Recognition of a STAS/SEC14 domain by a nanobody

The starting design is a 118-residue nanobody that sits against helices, strands and loops of a STAS/SEC14 domain-containing protein from Hymenobacteraceae. Every structure here is modelled, and every statement about binding is a prediction computed from that model, not a measurement.

Target sequence: MLTKAKELHSEDYVNIWFHEDTNTLEMEWLDYVSSYRFKPTLEQALELAVQQNARYWLANRVQMRELSDQDRKWVTDTWLPKFLEHNFKKLAVVEPANALHRVFEDQLLHNTNGTPVEIKCFQKRSEAMDWIVEDFEL

Starting design: QVQLVESGGGLVQPGGSLRLSCAASGFDISDYWMNWYRQVPGQGLEWVTSIYRSGRTNYADSVKGRFTVSRDNPKSTVSLQMNSLKPEDTGVYYCMALYVGKPGVQHWGQGTQVTVSS

Predicted structure:
């Protein structure tokens, strides 16, 4: 059996991948998603990541536009505290160039100050991937 | 046309060394993580090592300290230096290129046989 990235879950709006070689849970957002679907999907992804003992989280939003203010607040107020209870080391967020990522990034950094989790935002998936593997040997 | 071709396999005694090579054509390996996998007789395919765009590496526990992976992007090649070989290292070794821009995009070579036997 070929062992590589495992697609753990798939919907019209998202693929959830686990990358065994880098111990990374990736959410590849494919399209616009309603709040009704967004919130349960993000909770499910966290459960899957914990089951895999993932150390890295990659939120790939290249194909996704801005989150609503309500969804951003829900992420910081509800989802992020649950995320921080686990053993993640890095949270990478990939957003398109014209996204309003600065406000969301500031909110994430504010809520993770003093925790061991490093958070960083990127415009390209390749940059996020490079950052994750900086923990690995030369 | 995209292609990966492995070479350098052969028969070697326990404790010996081999150097495998993977030649890529039809694409730019600089946008890829390069990997070695092996198919051991009677077992599934297992990951051996990865080398990332930065030159950082990761190794399976079973080969760490004995194997060294390297890449030469201008020459479109990846190498695997295998030292202190054991009979359990016997298998078909595959090169695999994993694209860093999008999940699920990968290219595989046809493999090269490594046999470690007295």
């Amino acid at each position: 059996m070929l062992t590589k990235a495992k697609e753990l879950h798939s919907e019209d709006y998202v693929n959830i991948w686990f990358h065994e070689d880098t111990n990374t849970l990736e959410m590849e957002w494919l399209d616009y998603v309603s709040s009704y679907r967004f919130k349960p999907t993000l909770e499910q992804a966290l459960e899957l990541a914990v089951q895999q003992n993932a150390r890295y989280w990659l939120a790939n939003r290249v194909q996704m536009r801005e989150l609503s203010d309500q969804d951003r607040k829900w992420v910081t107020d509800t989802w992020l505290p649950k995320f921080l209870e686990h053993n993640f080391k890095k949270l990478a967020v990939v957003e398109p160039a014209n996204a309003l990522h600065r406000v969301f990034e500031d909110q994430l950094l504010h809520n993770t100050n003093g925790t061991p989790v490093e958070i960083k935002c990127f415009q390209k998936r390749s940059e996020a991937m490079d950052w994750i593997v900086e923990d690995f040997e030369l | 046309q995209v292609q990966l071709v492995e070479s350098g396999g052969g028969l070697v005694q326990p404790g010996g060394s081999l150097r495998l090579s993977c030649a890529a054509s039809g694409f730019d390996i600089s946008d890829y993580w390069m990997n070695w996998y092996r198919q051991v007789p009677g077992q599934g395919l297992e990951w051996v090592t990865s080398i990332y765009r930065s030159g950082r590496t990761n190794y399976a526990d079973s080969v760490k300290g004995r194997f060294t992976v390297s890449r030469d992007n201008p020459k479109s090649t990846v190498s695997l230096q295998m030292n202190s070989l054991k009979p359990e290292d016997t298998g078909v070794y595959y090169c695999m290129a994993l694209y860093v821009g999008k999940p699920g995009v990968q290219h595989w070579g046809q493999g090269t046989q490594v046999t470690v036997s007295s």

Residues are numbered sequentially along each chain. From the binder's CDR1, Trp33 rests on target Thr22, Met129 and Val133. In CDR2, Tyr52 lies against target Val133 and Phe136, Arg53 forms a salt bridge with target Asp130, and Arg56 and Thr57 follow the target's C-terminal tail. In CDR3, Val100 meets target Arg125 and Ser126, Lys102 pairs with target Glu28, and Pro103 leans on target Trp17 and its surroundings. The framework reaches target Leu2 and Glu137. Each design below is made from the parent sequence, the best so far, and is compared with it. All edits are in the binder.

1. Arginine 53 to histidine, glycine 101 to alanine and glutamine 106 to glutamate together leave predicted affinity about unchanged. The salt bridge to target Asp130 becomes a hydrogen bond, Ala101 only grazes target Arg125, and Glu106 settles against target Thr3. Binder Tyr37 gains a hydrogen bond to target Asp21, while binder Arg56 loses its bonds to the tail's backbone. Gains and losses may cancel, and the edits are not kept.

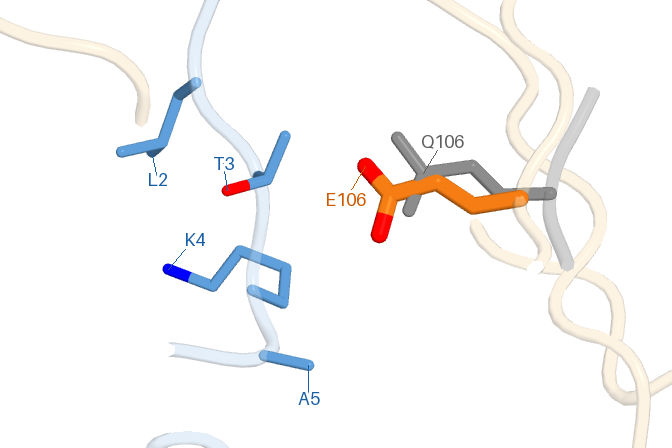
Glutamine 106 to glutamate, with the old side chain gray, the new one orange, and target Leu2, Thr3, Lys4 and Ala5 blue. The close-ups each come from a single predicted structure, whose polar contacts are dashed; the text counts only contacts that most of the models share.

2. Tryptophan 33 to leucine is expected to reduce affinity greatly. The indole spans target Thr22 in a loop and Met129 and Val133 on a helix, and without it the model finds no reliable placement for the binder. Leucine is hydrophobic too, but probably too small to bridge these surfaces. Tryptophan stays.

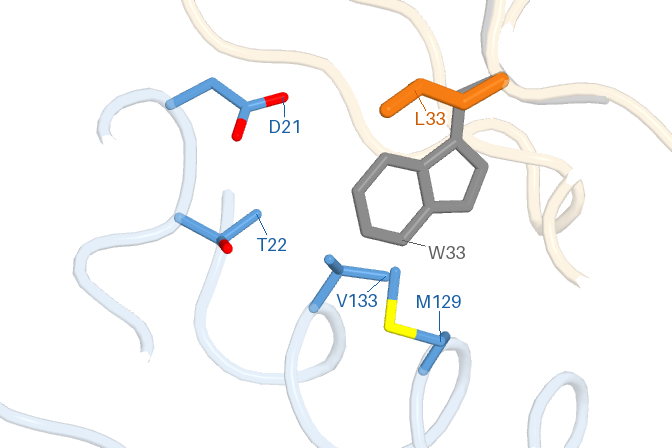
Tryptophan 33 to leucine, overlaid on the parent's pose, with target Asp21, Thr22, Met129 and Val133.

3. With glycine 101 to isoleucine, predicted affinity holds steady. The larger CDR3 side chain only brushes target Arg125 and Ser126, so it seems to bury little. Elsewhere, binder Arg53 gains a hydrogen bond to target Ser126, while the losses include the backbone pairing of binder Thr57 with target Glu137. The parent sequence stands.

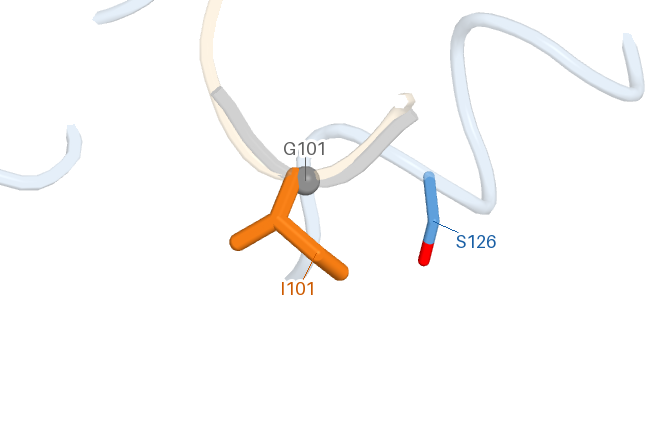
Glycine 101 to isoleucine, beside target Ser126.

4. Glycine 101 to serine gives a design about as likely to bind, by the model. Serine also skims target Arg125 and Ser126, and binder Arg56 slips off target Glu137. In this pose, position 101 appears indifferent to side-chain polarity. Glycine is retained.

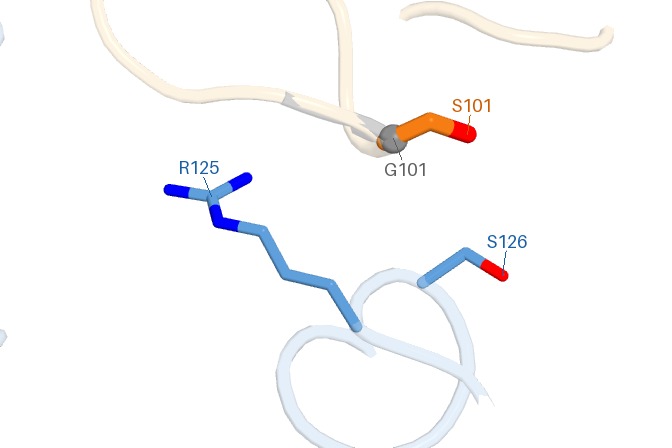
Glycine 101 to serine, near target Arg125 and Ser126.

5. On changing glycine 104 to valine, predicted affinity decreases sharply. This CDR3 glycine hardly meets target Trp17, so its contacts do not explain why the design has no dependable pose. The loop may need a backbone shape or a tight clearance that valine cannot offer. The edit is dropped.

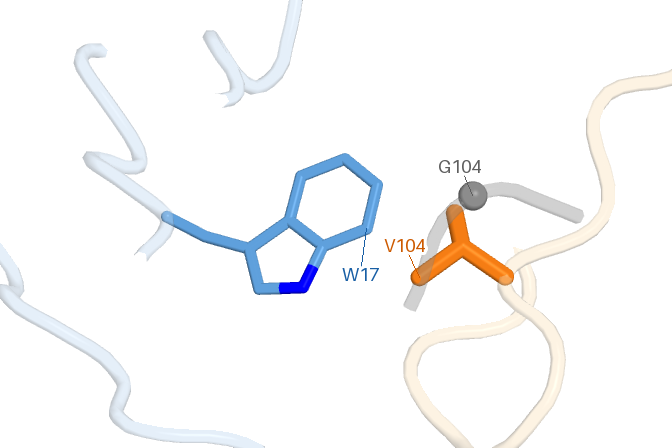
Glycine 104 to valine, superimposed on the parent's pose, with target Trp17.

6. Tyrosine 52 to arginine makes the design far less likely to bind, by the model. The ring lies on target Val133 and Phe136, and no convincing complex emerges once it is gone. A flexible, charged side chain is presumably a poor match for this nonpolar patch. The parent sequence is unchanged.

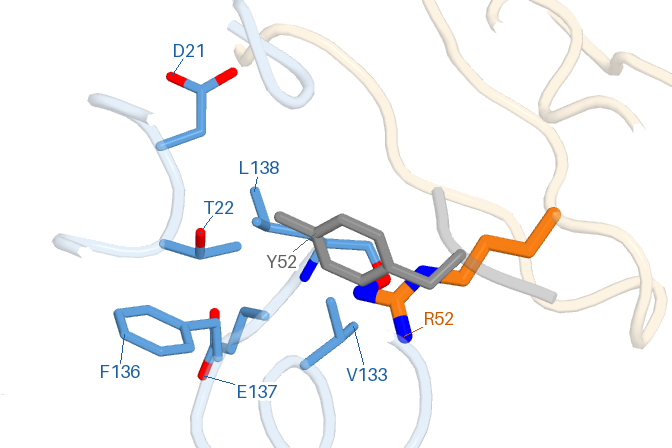
Tyrosine 52 to arginine, with target residues including Thr22, Val133 and Phe136.

7. Arginine 56 to lysine is expected to enhance affinity. Arginine hydrogen-bonds to the backbone of target Glu134 and Phe136 and lies along Glu134, Glu137 and Leu138, whereas lysine keeps only the contact with Glu137. Binder Tyr52 and Thr57 also lose contacts with the tail. The positive charge is preserved beside an acidic stretch, but these losses do not account for the gain. This design becomes the parent sequence.

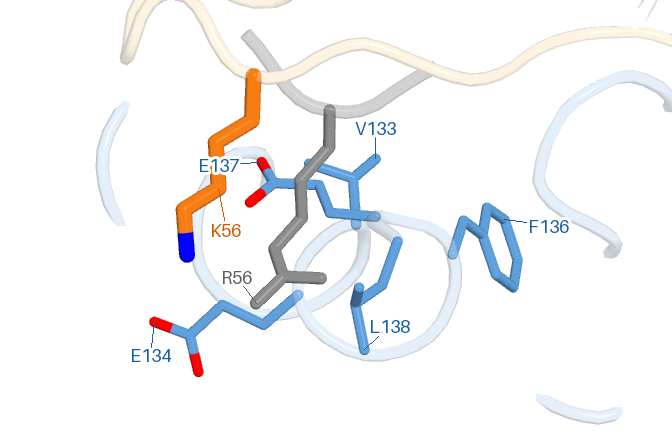
Arginine 56 to lysine, with target Val133, Glu134, Phe136, Glu137 and Leu138.

8. When serine 50 to valine, leucine 98 to lysine and lysine 102 to tyrosine are combined, predicted affinity decreases greatly. The binder shifts, bringing Val50 against target Asp21. Lys98 forms a salt bridge with that aspartate and a hydrogen bond to target His19, and Tyr102 hydrogen-bonds to target Glu28 and Gln63. Binder Pro103 leaves target Trp17 and Glu26, but the interface looks richer overall, so the contacts offer no clear cause. The combination is set aside.

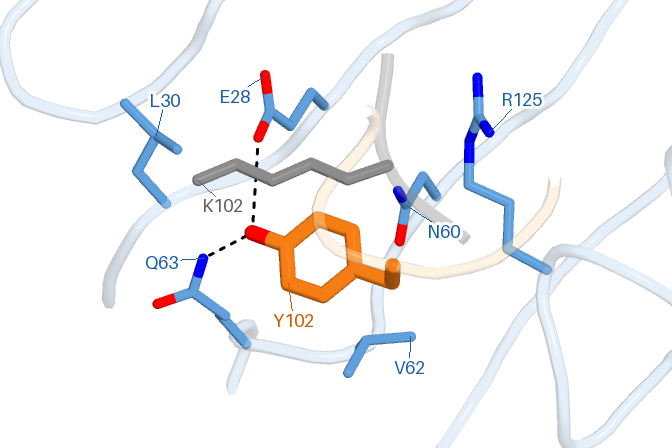
Lysine 102 to tyrosine, among target Glu28, Leu30, Asn60, Val62, Gln63 and Arg125.

9. With serine 50 to valine alone, predicted affinity increases. Neither residue holds a lasting contact with the target, so the effect may be indirect, perhaps through valine's preference for strand geometry at the base of CDR2. Val50 joins the parent sequence. Design 8 differs from this one only by Lys98 and Tyr102, which traces its loss to one or both of them in that setting.

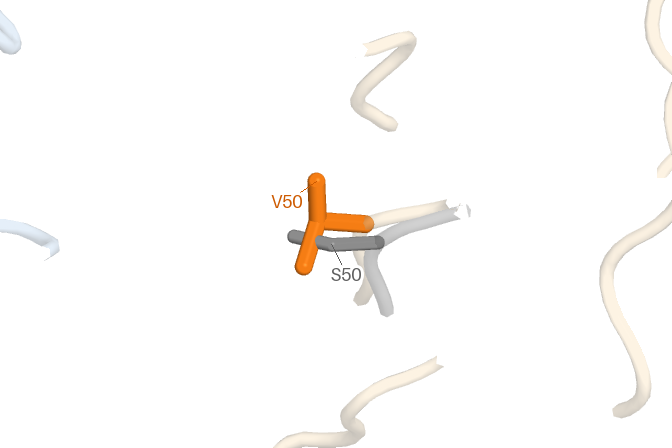
Serine 50 to valine, with no target residue near enough to draw.

10. Tyrosine 52 to phenylalanine, leucine 98 to lysine and lysine 102 to tyrosine make the design more likely to bind, by the model. The pose shifts, and Phe52 covers target Thr22, Val133 and Phe136, where tyrosine reaches only Val133. Lys98 engages target His19 and Asp21. Tyr102 exchanges the lysine's salt bridge with target Glu28 for hydrogen bonds to Glu28 and Gln63, and nestles against target Asn60, Val62 and Arg125. All three edits are carried forward. This design differs from design 8 only in lacking the hydroxyl at position 52, so that group accounts for the large predicted gap between them. Plausibly the shifted pose presses the ring into a site where a hydroxyl is crowded or stripped of water.

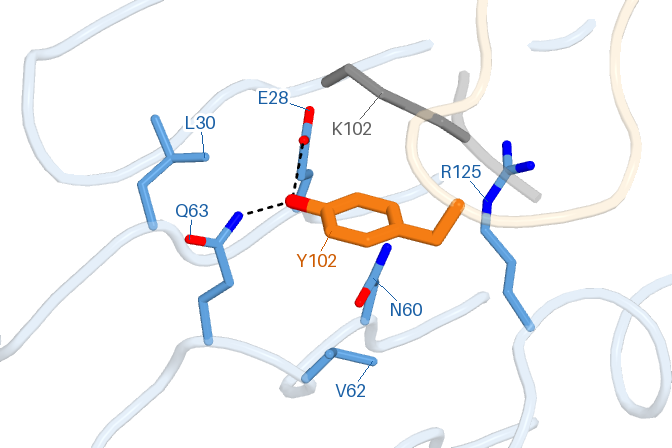
Lysine 102 to tyrosine, with target Glu28, Leu30, Asn60, Val62, Gln63 and Arg125.

11. Arginine 53 to histidine is expected to reduce affinity severely. Arginine supplies the salt bridge to target Asp130, and with the shorter, mostly neutral histidine the binder's placement becomes uncertain. The same edit is tolerated in design 1, so either the accompanying edits compensate there or the shifted pose depends more on this bridge. Arginine stays.

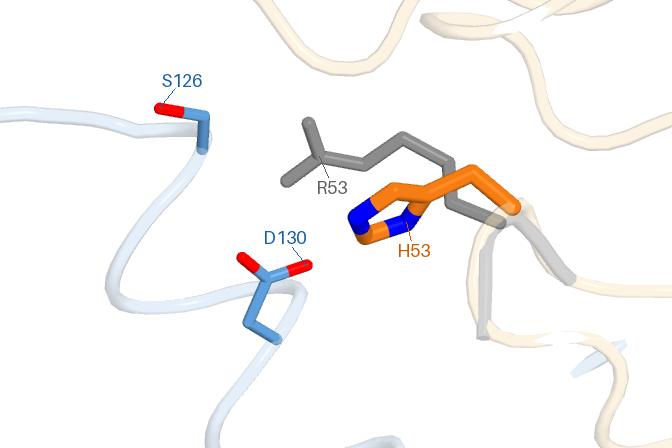
Arginine 53 to histidine, overlaid on the parent's pose, with target Ser126 and Asp130.

12. After phenylalanine 52 to valine, tyrosine 99 to arginine and tyrosine 102 to histidine, predicted affinity decreases steeply. No trustworthy pose remains. Valine may cover too little of the patch around target Val133, histidine may fall short of target Glu28 and Gln63, and arginine adds positive charge at a residue whose backbone bonds to target Arg125. The effects cannot be separated, and none of the edits is kept.

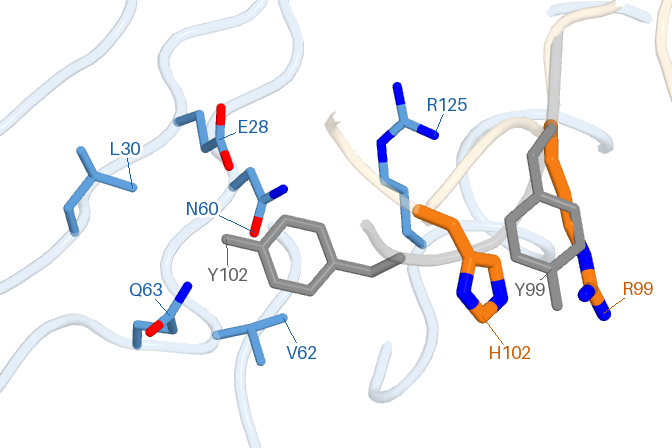
Tyrosine 102 to histidine and tyrosine 99 to arginine, laid onto the parent's pose, with target residues including Glu28, Gln63 and Arg125.

13. Arginine 53 to tyrosine leaves the design much less likely to bind, by the model. The complex cannot be placed with any certainty. Tyrosine has length and a hydrogen-bond donor but no positive charge, which, alongside design 11, suggests that this parent sequence relies on charge pairing with target Asp130. The edit is discarded.

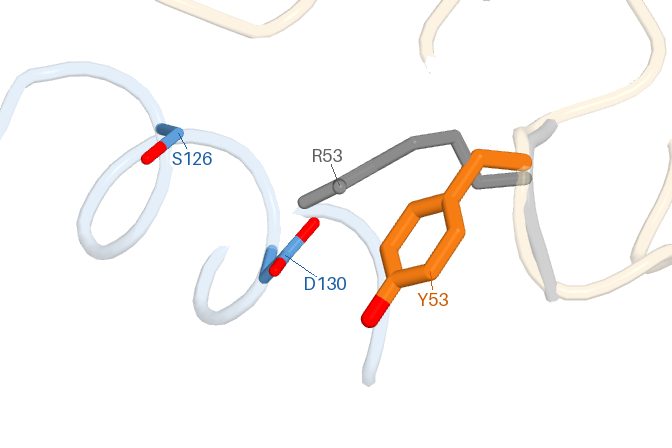
Arginine 53 to tyrosine, superimposed on the parent's pose, with target Ser126 and Asp130.

14. Lysine 56 to isoleucine, valine 100 to glutamate and glutamine 106 to tryptophan are expected to have little net effect on affinity. In the current parent sequence, Lys56 hydrogen-bonds to the backbone of target Glu134 and Phe136, and isoleucine gives up these bonds. Glu100 keeps its backbone bond to target Arg125 but brings a like charge near target Asp130. Trp106 may compensate by lying on target Thr3 and Lys4 and bonding to the backbone of target Leu2 in place of Ala5. The parent sequence stands.

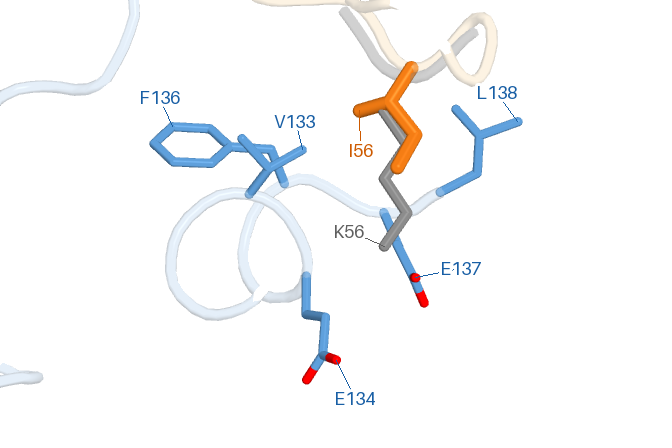
Lysine 56 to isoleucine, with target Val133, Glu134, Phe136, Glu137 and Leu138.

15. With phenylalanine 52 to aspartate, glycine 101 to leucine and tyrosine 102 to asparagine, predicted affinity decreases greatly. The model settles on no credible arrangement. Both rings are lost, and a carboxylate replaces the group facing target Val133 and Phe136. Leucine could also disturb the backbone bond from position 101 to target Arg125, so no single edit can be blamed. All are dropped.

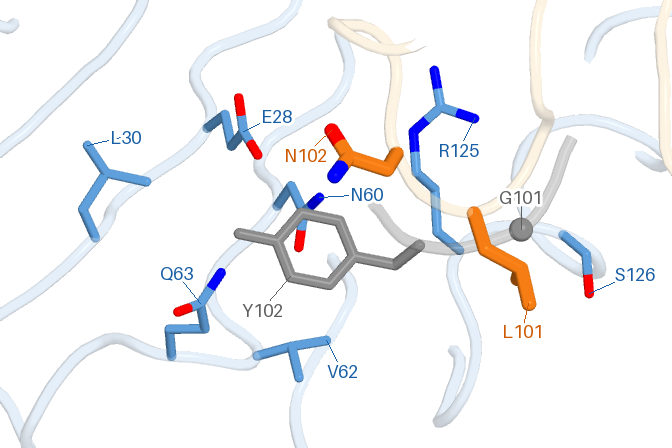
Tyrosine 102 to asparagine and glycine 101 to leucine, with target residues including Glu28, Gln63, Arg125 and Ser126.

16. Tyrosine 99 to phenylalanine leaves predicted affinity essentially level. This CDR3 residue bonds to target Arg125 through its backbone, which phenylalanine does equally well. The hydroxyl appears to matter little here, in contrast to position 52. Tyrosine is retained.

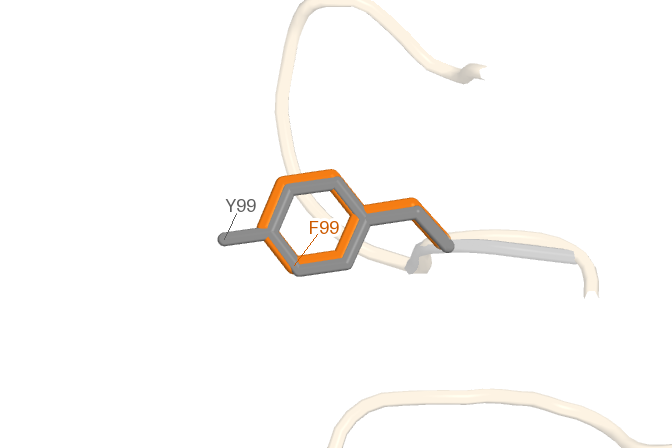
Tyrosine 99 to phenylalanine, with no target residue close enough to show.

17. Tryptophan 33 to arginine is expected to reduce affinity by a wide margin. The indole now touches target Asp21 as well as Thr22, Met129 and Val133. Although arginine might in principle pair with the aspartate, no well-defined pose results. Taken with the leucine of design 2, this points to a need for a broad, flat, largely nonpolar surface. Tryptophan remains.

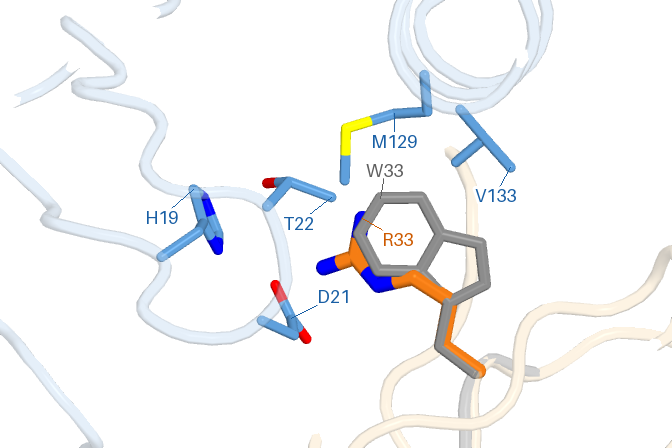
Tryptophan 33 to arginine, overlaid on the parent's pose, with target His19, Asp21, Thr22, Met129 and Val133.

18. Glycine 55 to methionine makes the design neither clearly more nor less likely to bind, by the model. Both residues make only glancing contact with target Leu138, so the added CDR2 side chain probably stays in solvent. The edit is not adopted.

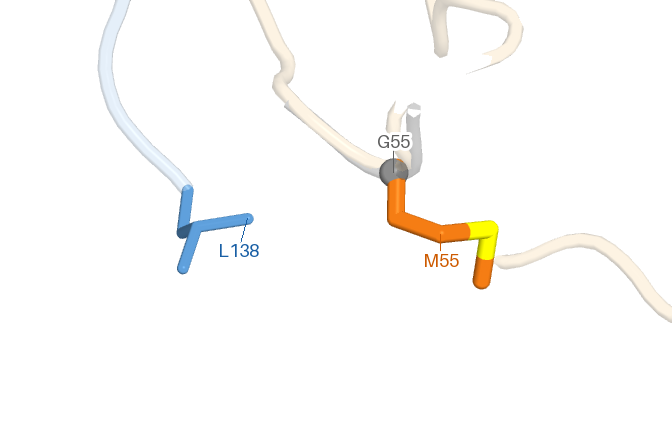
Glycine 55 to methionine, beside target Leu138.

The best design overall is design 10, which carries serine 50 to valine, tyrosine 52 to phenylalanine, arginine 56 to lysine, leucine 98 to lysine and lysine 102 to tyrosine. Its predicted affinity is far above that of the starting design, and its interface is modelled with confidence.

Final design: QVQLVESGGGLVQPGGSLRLSCAASGFDISDYWMNWYRQVPGQGLEWVTVIFRSGKTNYADSVKGRFTVSRDNPKSTVSLQMNSLKPEDTGVYYCMAKYVGYPGVQHWGQGTQVTVSS

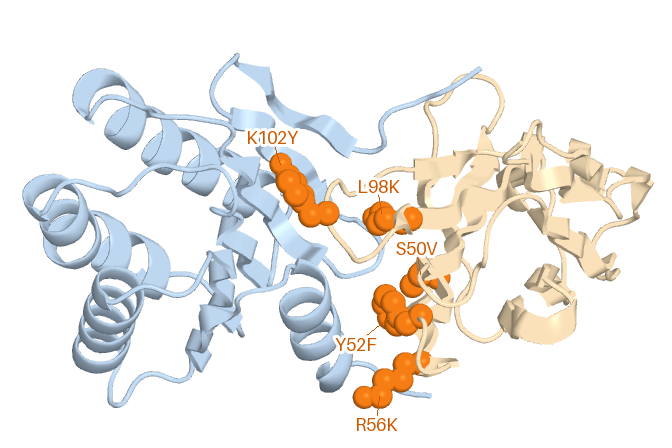
The whole final complex, with the target pale blue, the binder pale orange, and side chains that differ from the start as orange spheres.

Against this target, the predictions favor an aromatic core: tryptophan at binder position 33 and phenylalanine at 52, together covering target Thr22, Met129, Val133 and Phe136. Around it they favor positive side chains facing acidic ones, with Arg53 at target Asp130, Lys56 along the tail near target Glu137, and Lys98 at target Asp21. Tyr102 adds a ring and hydrogen bonds beside target Glu28 and Gln63. Lys98 and Tyr102 are tested only as a pair, and are favored with phenylalanine at 52 but strongly disfavored with tyrosine there. Valine is preferred to serine at 50.

Binder positions 99 to 101 hold target Arg125 through their backbone, and the single edits tried at 99 and 101, like that at the peripheral position 55, bring no predicted gain. The predictions argue against shrinking or charging the aromatic core, removing the charge at 53 in the final pose, and replacing Gly104 with a branched residue such as valine. They also favor judging edits in combination, since an interface with more contacts is not always the one expected to bind better.